The target was an SDR family NAD(P)-dependent oxidoreductase, possibly a single domain of it.

Target sequence: MSTWFITGASRGLGLEIARAALRNGDTVVAAARNPLNLPDDLRQSDRVLGVTLDVTRIEDITAAVEMAVRHFGGIGVLVNNAGRGLLGALEEITDSETRSLFDLNVFGLINMTRAVLPVMRAAGAGKIVHIGSRGGFEGSPE

Starting minibinder: DFIAVLSISFEGKSVRASLTFGGETYRFSARNLREALREARRIQPEVAARNEEPDRDALIFLLILIDILELEVAAEENQ

Structure prediction before any mutation:
Amino acid sequence: MSTWFITGASRGLGLEIARAALRNGDTVVAAARNPLNLPDDLRQSDRVLGVTLDVTRIEDITAAVEMAVRHFGGIGVLVNNAGRGLLGALEEITDSETRSLFDLNVFGLINMTRAVLPVMRAAGAGKIVHIGSRGGFEGSPE
Amino acid sequence: DFIAVLSISFEGKSVRASLTFGGETYRFSARNLREALREARRIQPEVAARNEEPDRDALIFLLILIDILELEVAAEENQ
Repeated sequence: MSTWFITGASRGLGLEIARAALRNGDTVVAAARNPLNLPDDLRQSDRVLGVTLDVTRIEDITAAVEMAVRHFGGIGVLVNNAGRGLLGALEEITDSETRSLFDLNVFGLINMTRAVLPVMRAAGAGKIVHIGSRGGFEGSPE
Repeated sequence: DFIAVLSISFEGKSVRASLTFGGETYRFSARNLREALREARRIQPEVAARNEEPDRDALIFLLILIDILELEVAAEENQ
């Protein structure tokens, strides 16, 4: 049994990964900006902990990792799945905020990984997966 | 429908990684963080040569991995 920490878990690939982990008998920390928007099957499961997380905010990352460790005892798998849309469009953005938006999303991935690595190191094992979104950009409703 | 996936597995001091994009998979195994950093840097030019949309995510993920490994190696040396 392993605990999966999944960012962007409320829909799309992140949600499907969360469901697959649950079918496999694992536990899930489902991280989203608003965990109340998680589908009912996740919100109602005693094997899921919903946490508020904006990956651009260090305090959110720290609090979410601490809650995950307190609730499930550790983190075996980290899935970084949030924020793909901005990465795919960054070279086309030419205003004064272009580099700032890119840096915030990249820092989110780095900071999330840096926060979880000590937990995995203490456990002697871990897996980290970074995912570029599939389908979210080609048909995004934004 | 191309997707970039970077997977990094840690077991003890050992590191295994795979980077998949554009139907290609790059893999390495390393016995420690410093060796992992060398392997990540070794594949960087090849990944960079294939850095096209939508495959830009793969190079970004590899650069993030290198940055994290550099920080972790530095932290380990300061213990």

Every structure and every effect on binding described here came from computation rather than experiment.

The first round made the mutation L6V in the binder's first strand, where L6 formed a backbone hydrogen bond with target H130 and also rested against that residue. The predicted result was no net effect on binding. V6 kept the hydrogen bond but gave up the packing, which suggested that backbone pairing mattered more here than the reach of leucine. The starting design remained the reference, the best design so far and the basis for the next mutation.

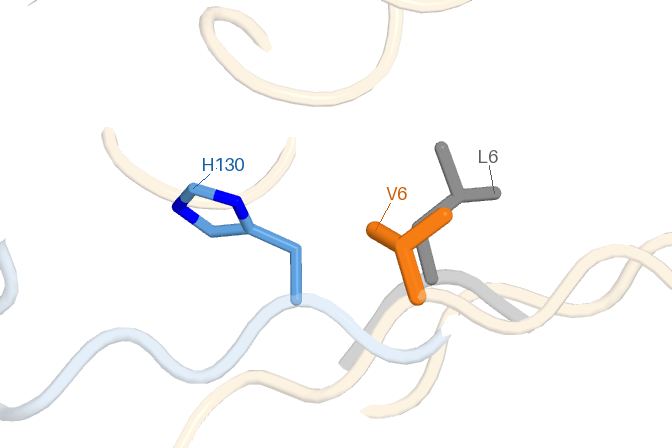
L6V beside target H130, with the old side chain in gray, the new one in orange and the target in blue. The close-ups each come from a single predicted structure, whose polar contacts are dashed; the text goes by what most predictions agree on, which may be fewer bonds.

Round 2 introduced D57L in the binder's second helix, where the aspartate only grazed target L87 and G132. The mutant was predicted to hold the target far more tightly than the reference did. L57 packed against target L90 and G132, and the binder's strand gained contacts too, including a backbone hydrogen bond from D1 to target R134. Burying a carboxylate among leucines is costly, so a nonpolar side chain probably suited this patch better. D57L was carried forward in the new reference.

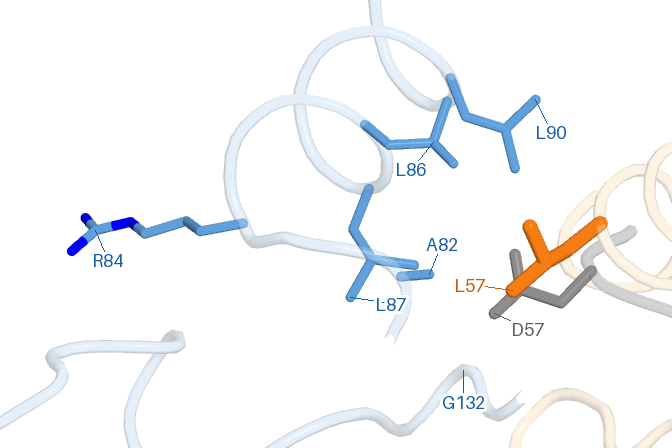
D57L among target A82, R84, L86, L87, L90 and G132.

Round 3 tested I60E, about one helical turn along, where the isoleucine lay against target F102 and V106. This form performed worse than the reference in the prediction and was dropped. E60 still reached F102 but lost V106. The likely cost was that of placing a charge on a hydrophobic surface, the reverse of the previous exchange.

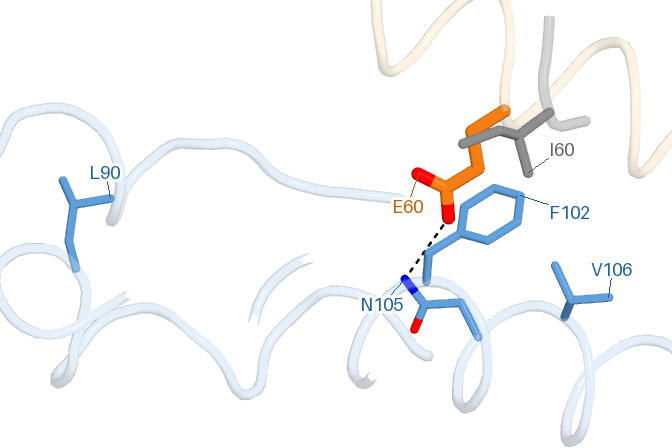
I60E with target L90, F102, N105 and V106.

Round 4 combined I8V and F61S. Binder I8 had met target I128 through both a backbone hydrogen bond and packing, while F61 had contacted target A82, L109, H130 and I131. The predicted affinity was lower, and neither mutation was kept. The binder shifted, with V8 now pairing with target G126 and S61 hydrogen bonding to H130. The smaller side chains may have been unable to hold the strand in register, although their effects could not be separated.

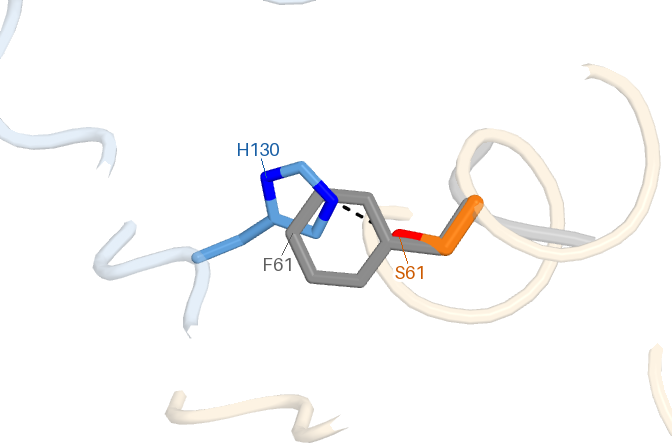
F61S near target H130, with the old binder superimposed on the new pose.

Round 5 paired L6A, at the strand position facing target H130, with I68V, at a helix position touching target T113 and R114. The variant was classed as strongly affinity-lowering in the calculation and was set aside. A6 retained both kinds of contact with H130, whereas V68 touched target I110 and T113, and binder F2 lost its packing on target L13 and I131. Trimming both side chains may have loosened the fit, but the modest local changes did not explain so large a loss.

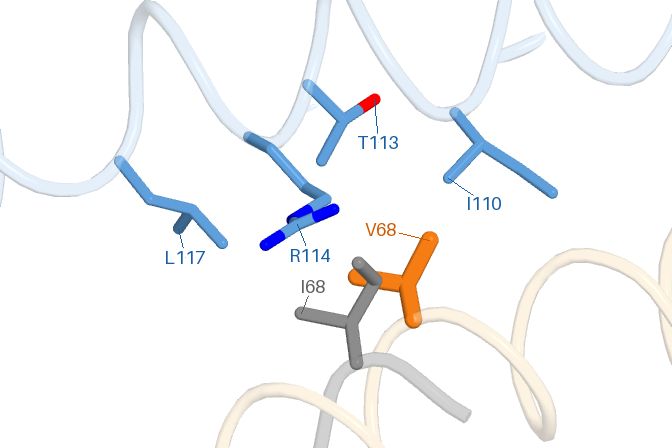
I68V with target I110, T113, R114 and L117.

In round 6 the binder was changed by I64G, removing a helix side chain that sat against target L109 and I110. Binding was predicted to be impaired, so the isoleucine stayed. G64 made only a faint contact with I110. Glycine probably left hydrophobic surface uncovered, and its flexibility may also have weakened the helix.

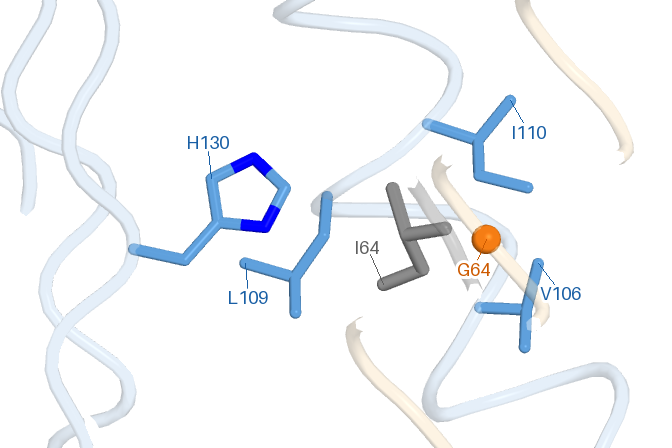
I64G facing target V106, L109, I110 and H130.

Round 7 brought together D1K and E72L. Binder D1 had made a backbone hydrogen bond with target R134, and E72, in the second helix, had leaned on target L117 while forming a salt bridge with R121. The modelled hold on the target was far looser than that of the reference, which was retained. K1 scarcely reached R134, and L72 touched L117 and R121 without the salt bridge. Losing the charge pair and disturbing the start of the strand were both plausible causes.

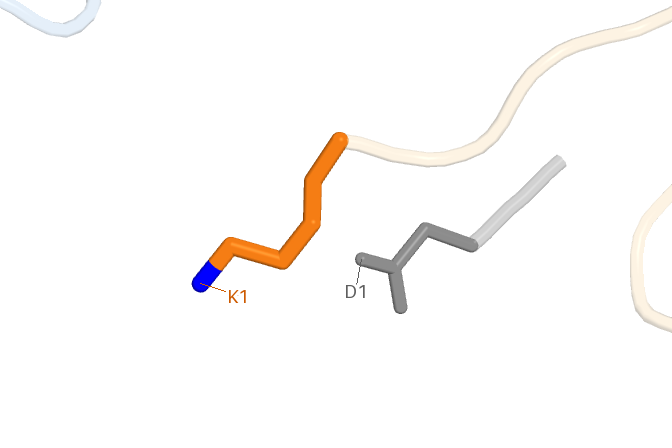
D1K with the old binder overlaid on the new pose and no target residue near enough to be drawn.

Round 8 applied I8E and L57N, replacing the strand residue paired with target I128 and the helix residue packed against target L90 and G132. This form was computed to perform far worse than the reference and was discarded. The binder could not be placed reliably on the target, so there were no new contacts to interpret. A reasonable inference was that the interface could not tolerate polar groups at both of these hydrophobic sites.

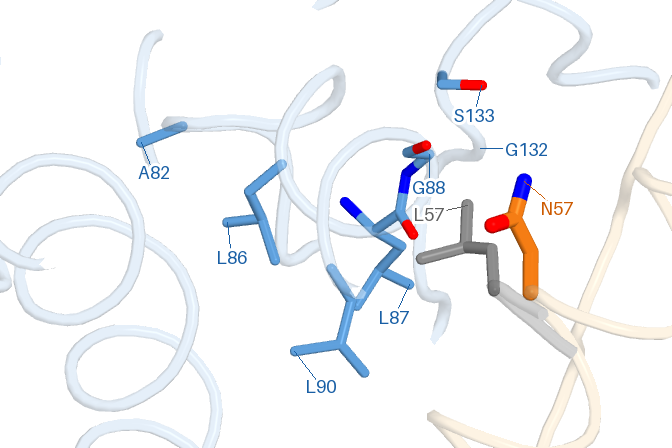
L57N with target A82, L86, L87, L90 and G132 among the residues drawn.

Round 9 made E72R alone, changing the glutamate that touched target L117 and paired with R121. The expected affinity was much lower, and E72 was retained. R72 still lay against L117, but the salt bridge was gone and a positive side chain now sat near the positive R121. As a single mutation, this gave the clearest evidence that charge complementarity probably mattered at this position.

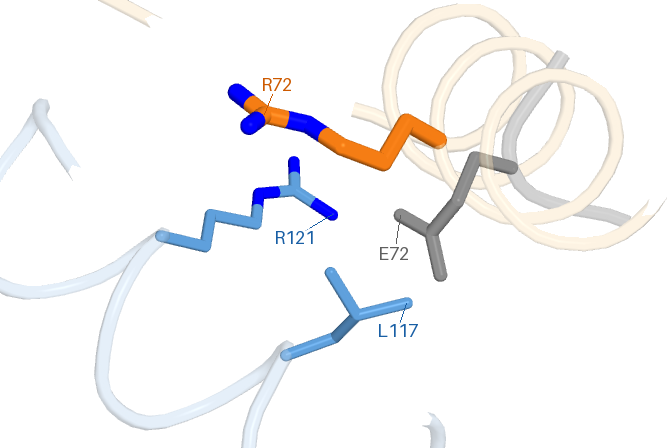
E72R beside target L117 and R121.

Round 10 joined V5T to F61R. Binder V5 had packed against target I131 from the strand, and F61 against target A82, L109, H130 and I131 from the helix. The prediction marked the variant as strongly affinity-lowering, and it was not kept. In a shifted pose, T5 hydrogen bonded to the backbone of H130 and touched target G132, while R61 found no stable partner. Binder D1, I3 and A4 all lost backbone hydrogen bonds to the target. As in round 4, a polar replacement for F61 accompanied a displaced binder, suggesting an anchoring role for the ring, though neither round isolated it.

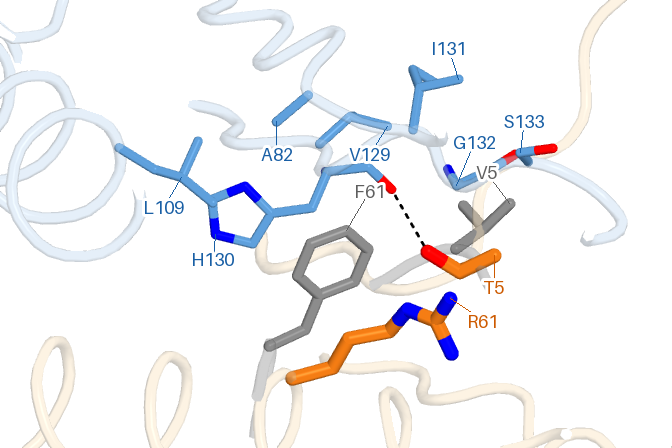
F61R and V5T with target A82, L109 and V129 through S133.

In round 11 the binder's strand was changed by F2L and S7I. F2 had contacted target L13 and I131, while S7 had only brushed target K127, I128 and V129. A predicted enhancement of binding followed. L2 kept the contact with I131 but not L13, I7 packed against K127 and V129, and binder I60 gained a contact with target L90. Isoleucine favors strands and could cover both the valine and the aliphatic part of the lysine, a plausible source of the gain, but the credit belonged to the pair. Both mutations joined D57L in the reference.

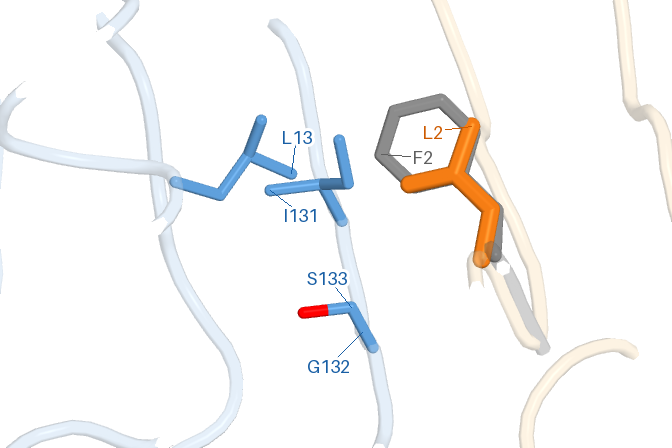
F2L with target L13, I131, G132 and S133.

Round 12 tested S9K in the strand and R56W in the helix. In the reference, S9 made only glancing contact with target G126 and K127, as did R56 with target L90 and I93. The mutant was predicted to hold the target more loosely and was dropped. K9 remained as peripheral as the serine, W56 merely skimmed L90, and binder I3 lost its packing against target G132. The larger side chains added no firm contact, and the reason for the decline was unclear.

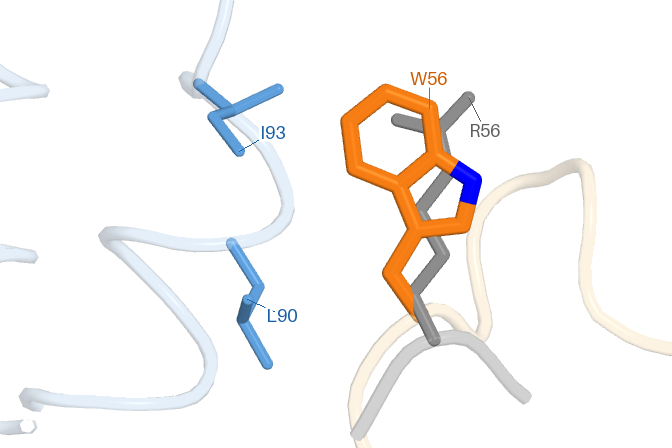
R56W near target L90 and I93.

Round 13 combined L2V and L6F, at strand positions that met target I131 and H130, respectively. In the model this form performed far worse than the reference, so both leucines stayed. V2 and F6 kept the same partners, but binder I3 lost its packing against target G132 and R134. A shorter side chain at position 2 or a bulky ring at position 6 may have altered how the strand sat, although the contacts gave little account of the size of the effect.

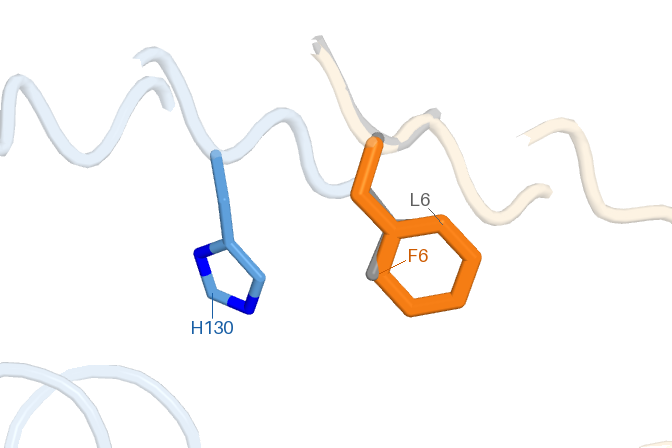
L6F beside target H130.

Round 14 altered neighboring strand residues with I3Y and A4I. Both had formed backbone hydrogen bonds with target G132, and I3 had also lain along G132, S133 and R134. The computed affinity was much lower, and the pair was rejected. I4 kept its hydrogen bond, whereas Y3 lost its own and packed against target L13 and S133. Binder I60 and F61 also lost contacts with target L90 and A82, respectively. The added bulk perhaps fitted poorly where the two backbones ran close together.

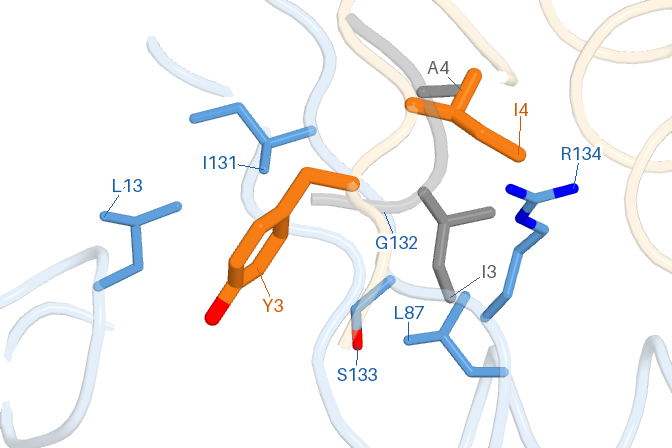
I3Y and A4I with target L13, L87 and I131 through R134.

Round 15 introduced D1Y and V5N, where D1 had paired with the backbone of target R134 and V5 had rested on target I131. The variant was predicted to be strongly affinity-lowering and went no further. Y1 reached target S133, G136 and F137, but N5 hardly touched H130 or I131, and binder I3 lost its hydrogen bond to target G132 along with nearby packing. The tyrosine's new contacts apparently could not make up for a less well seated strand.

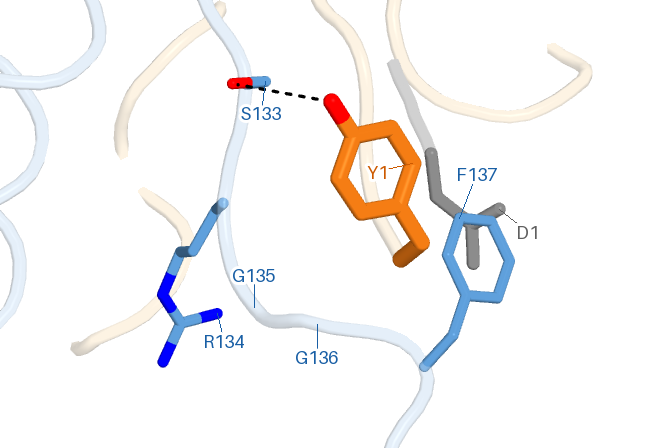
D1Y with target S133 through F137, the old binder being superimposed on the new pose.

In round 16 the binder was changed by S9E and I64P. S9 had been in slight contact with target G126 and K127, while I64 had covered target V106, L109 and I110. The modelled consequence was impaired binding, and the reference stood. E9 packed against K127, but P64 retained only I110. Proline tends to disrupt helices, and the reduced coverage echoed I64G, making position 64 the likelier cause without excluding an effect of S9E.

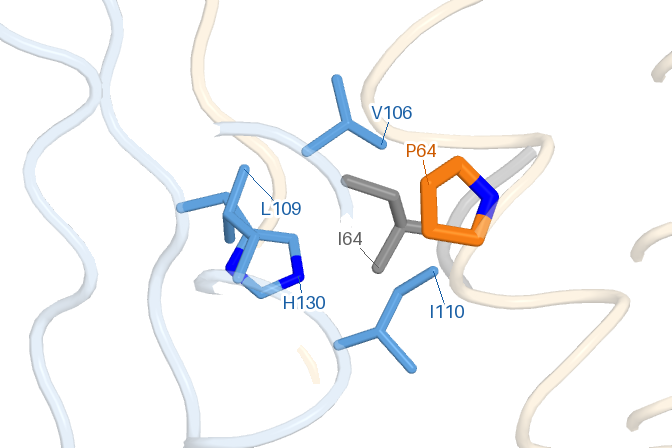
I64P facing target V106, L109, I110 and H130.

Round 17 paired A4S, at a residue hydrogen bonded to the backbone of target G132, with E72A, at the glutamate that met target L117 and R121. The mutant was expected to hold the target far more loosely than the reference did and was not adopted. S4 kept its backbone bond, though neighboring I3 lost its own, and A72 only just reached L117. Binder E76 formed a salt bridge with R121 instead. Either this was a poor substitute for the E72 interaction, or the disturbance in the strand outweighed it.

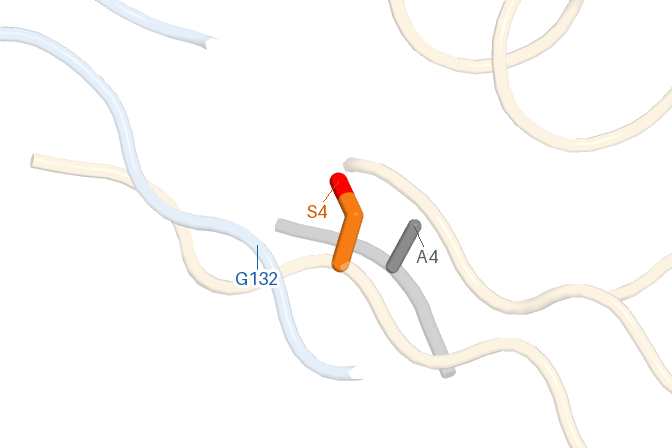
A4S beside target G132.

The best design overall was the reference established in round 11. It carried F2L, S7I and D57L, had a confidently modelled interface, and was predicted to bind far better than the starting minibinder.

Final sequence: DLIAVLIISFEGKSVRASLTFGGETYRFSARNLREALREARRIQPEVAARNEEPDRLALIFLLILIDILELEVAAEENQ

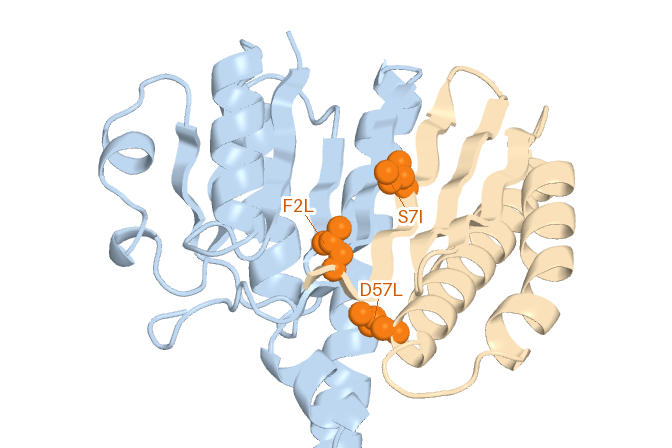
The final complex, with the target in pale blue, the binder in pale orange and the side chains changed by F2L, S7I and D57L as orange spheres.

The predictions favored a binder that paired its first strand and the following loop with the target backbone from G124 to R134. Along that strand they favored nonpolar side chains: binder L2 and V5 against target I131, I3 along target G132 to R134, I7 against target K127 and V129, and I8 and F10 against target I128. Binder position 6 accepted valine as well as leucine.

From the second helix, the predictions favored a continuous hydrophobic face. Binder L57, the source of the largest gain, met target L90, and I60 met target L90 and F102. The ring of binder F61 lay against target A82, H130 and I131, while I64 covered target V106, L109 and I110. Binder I68 and L71 extended the face to target R114, and an acidic residue at position 72 complemented target R121.

The clearest things to avoid, each shown by a single mutation, were an acidic side chain at binder position 57 or 60, glycine at 64 and a positive charge at 72. With less certainty, because the mutations came in pairs, the predictions also disfavored polar residues at 5, 8 and 61, proline at 64, an uncharged residue at 72 and bulky aromatic replacements at 1, 3 and 6 in the pairing strand.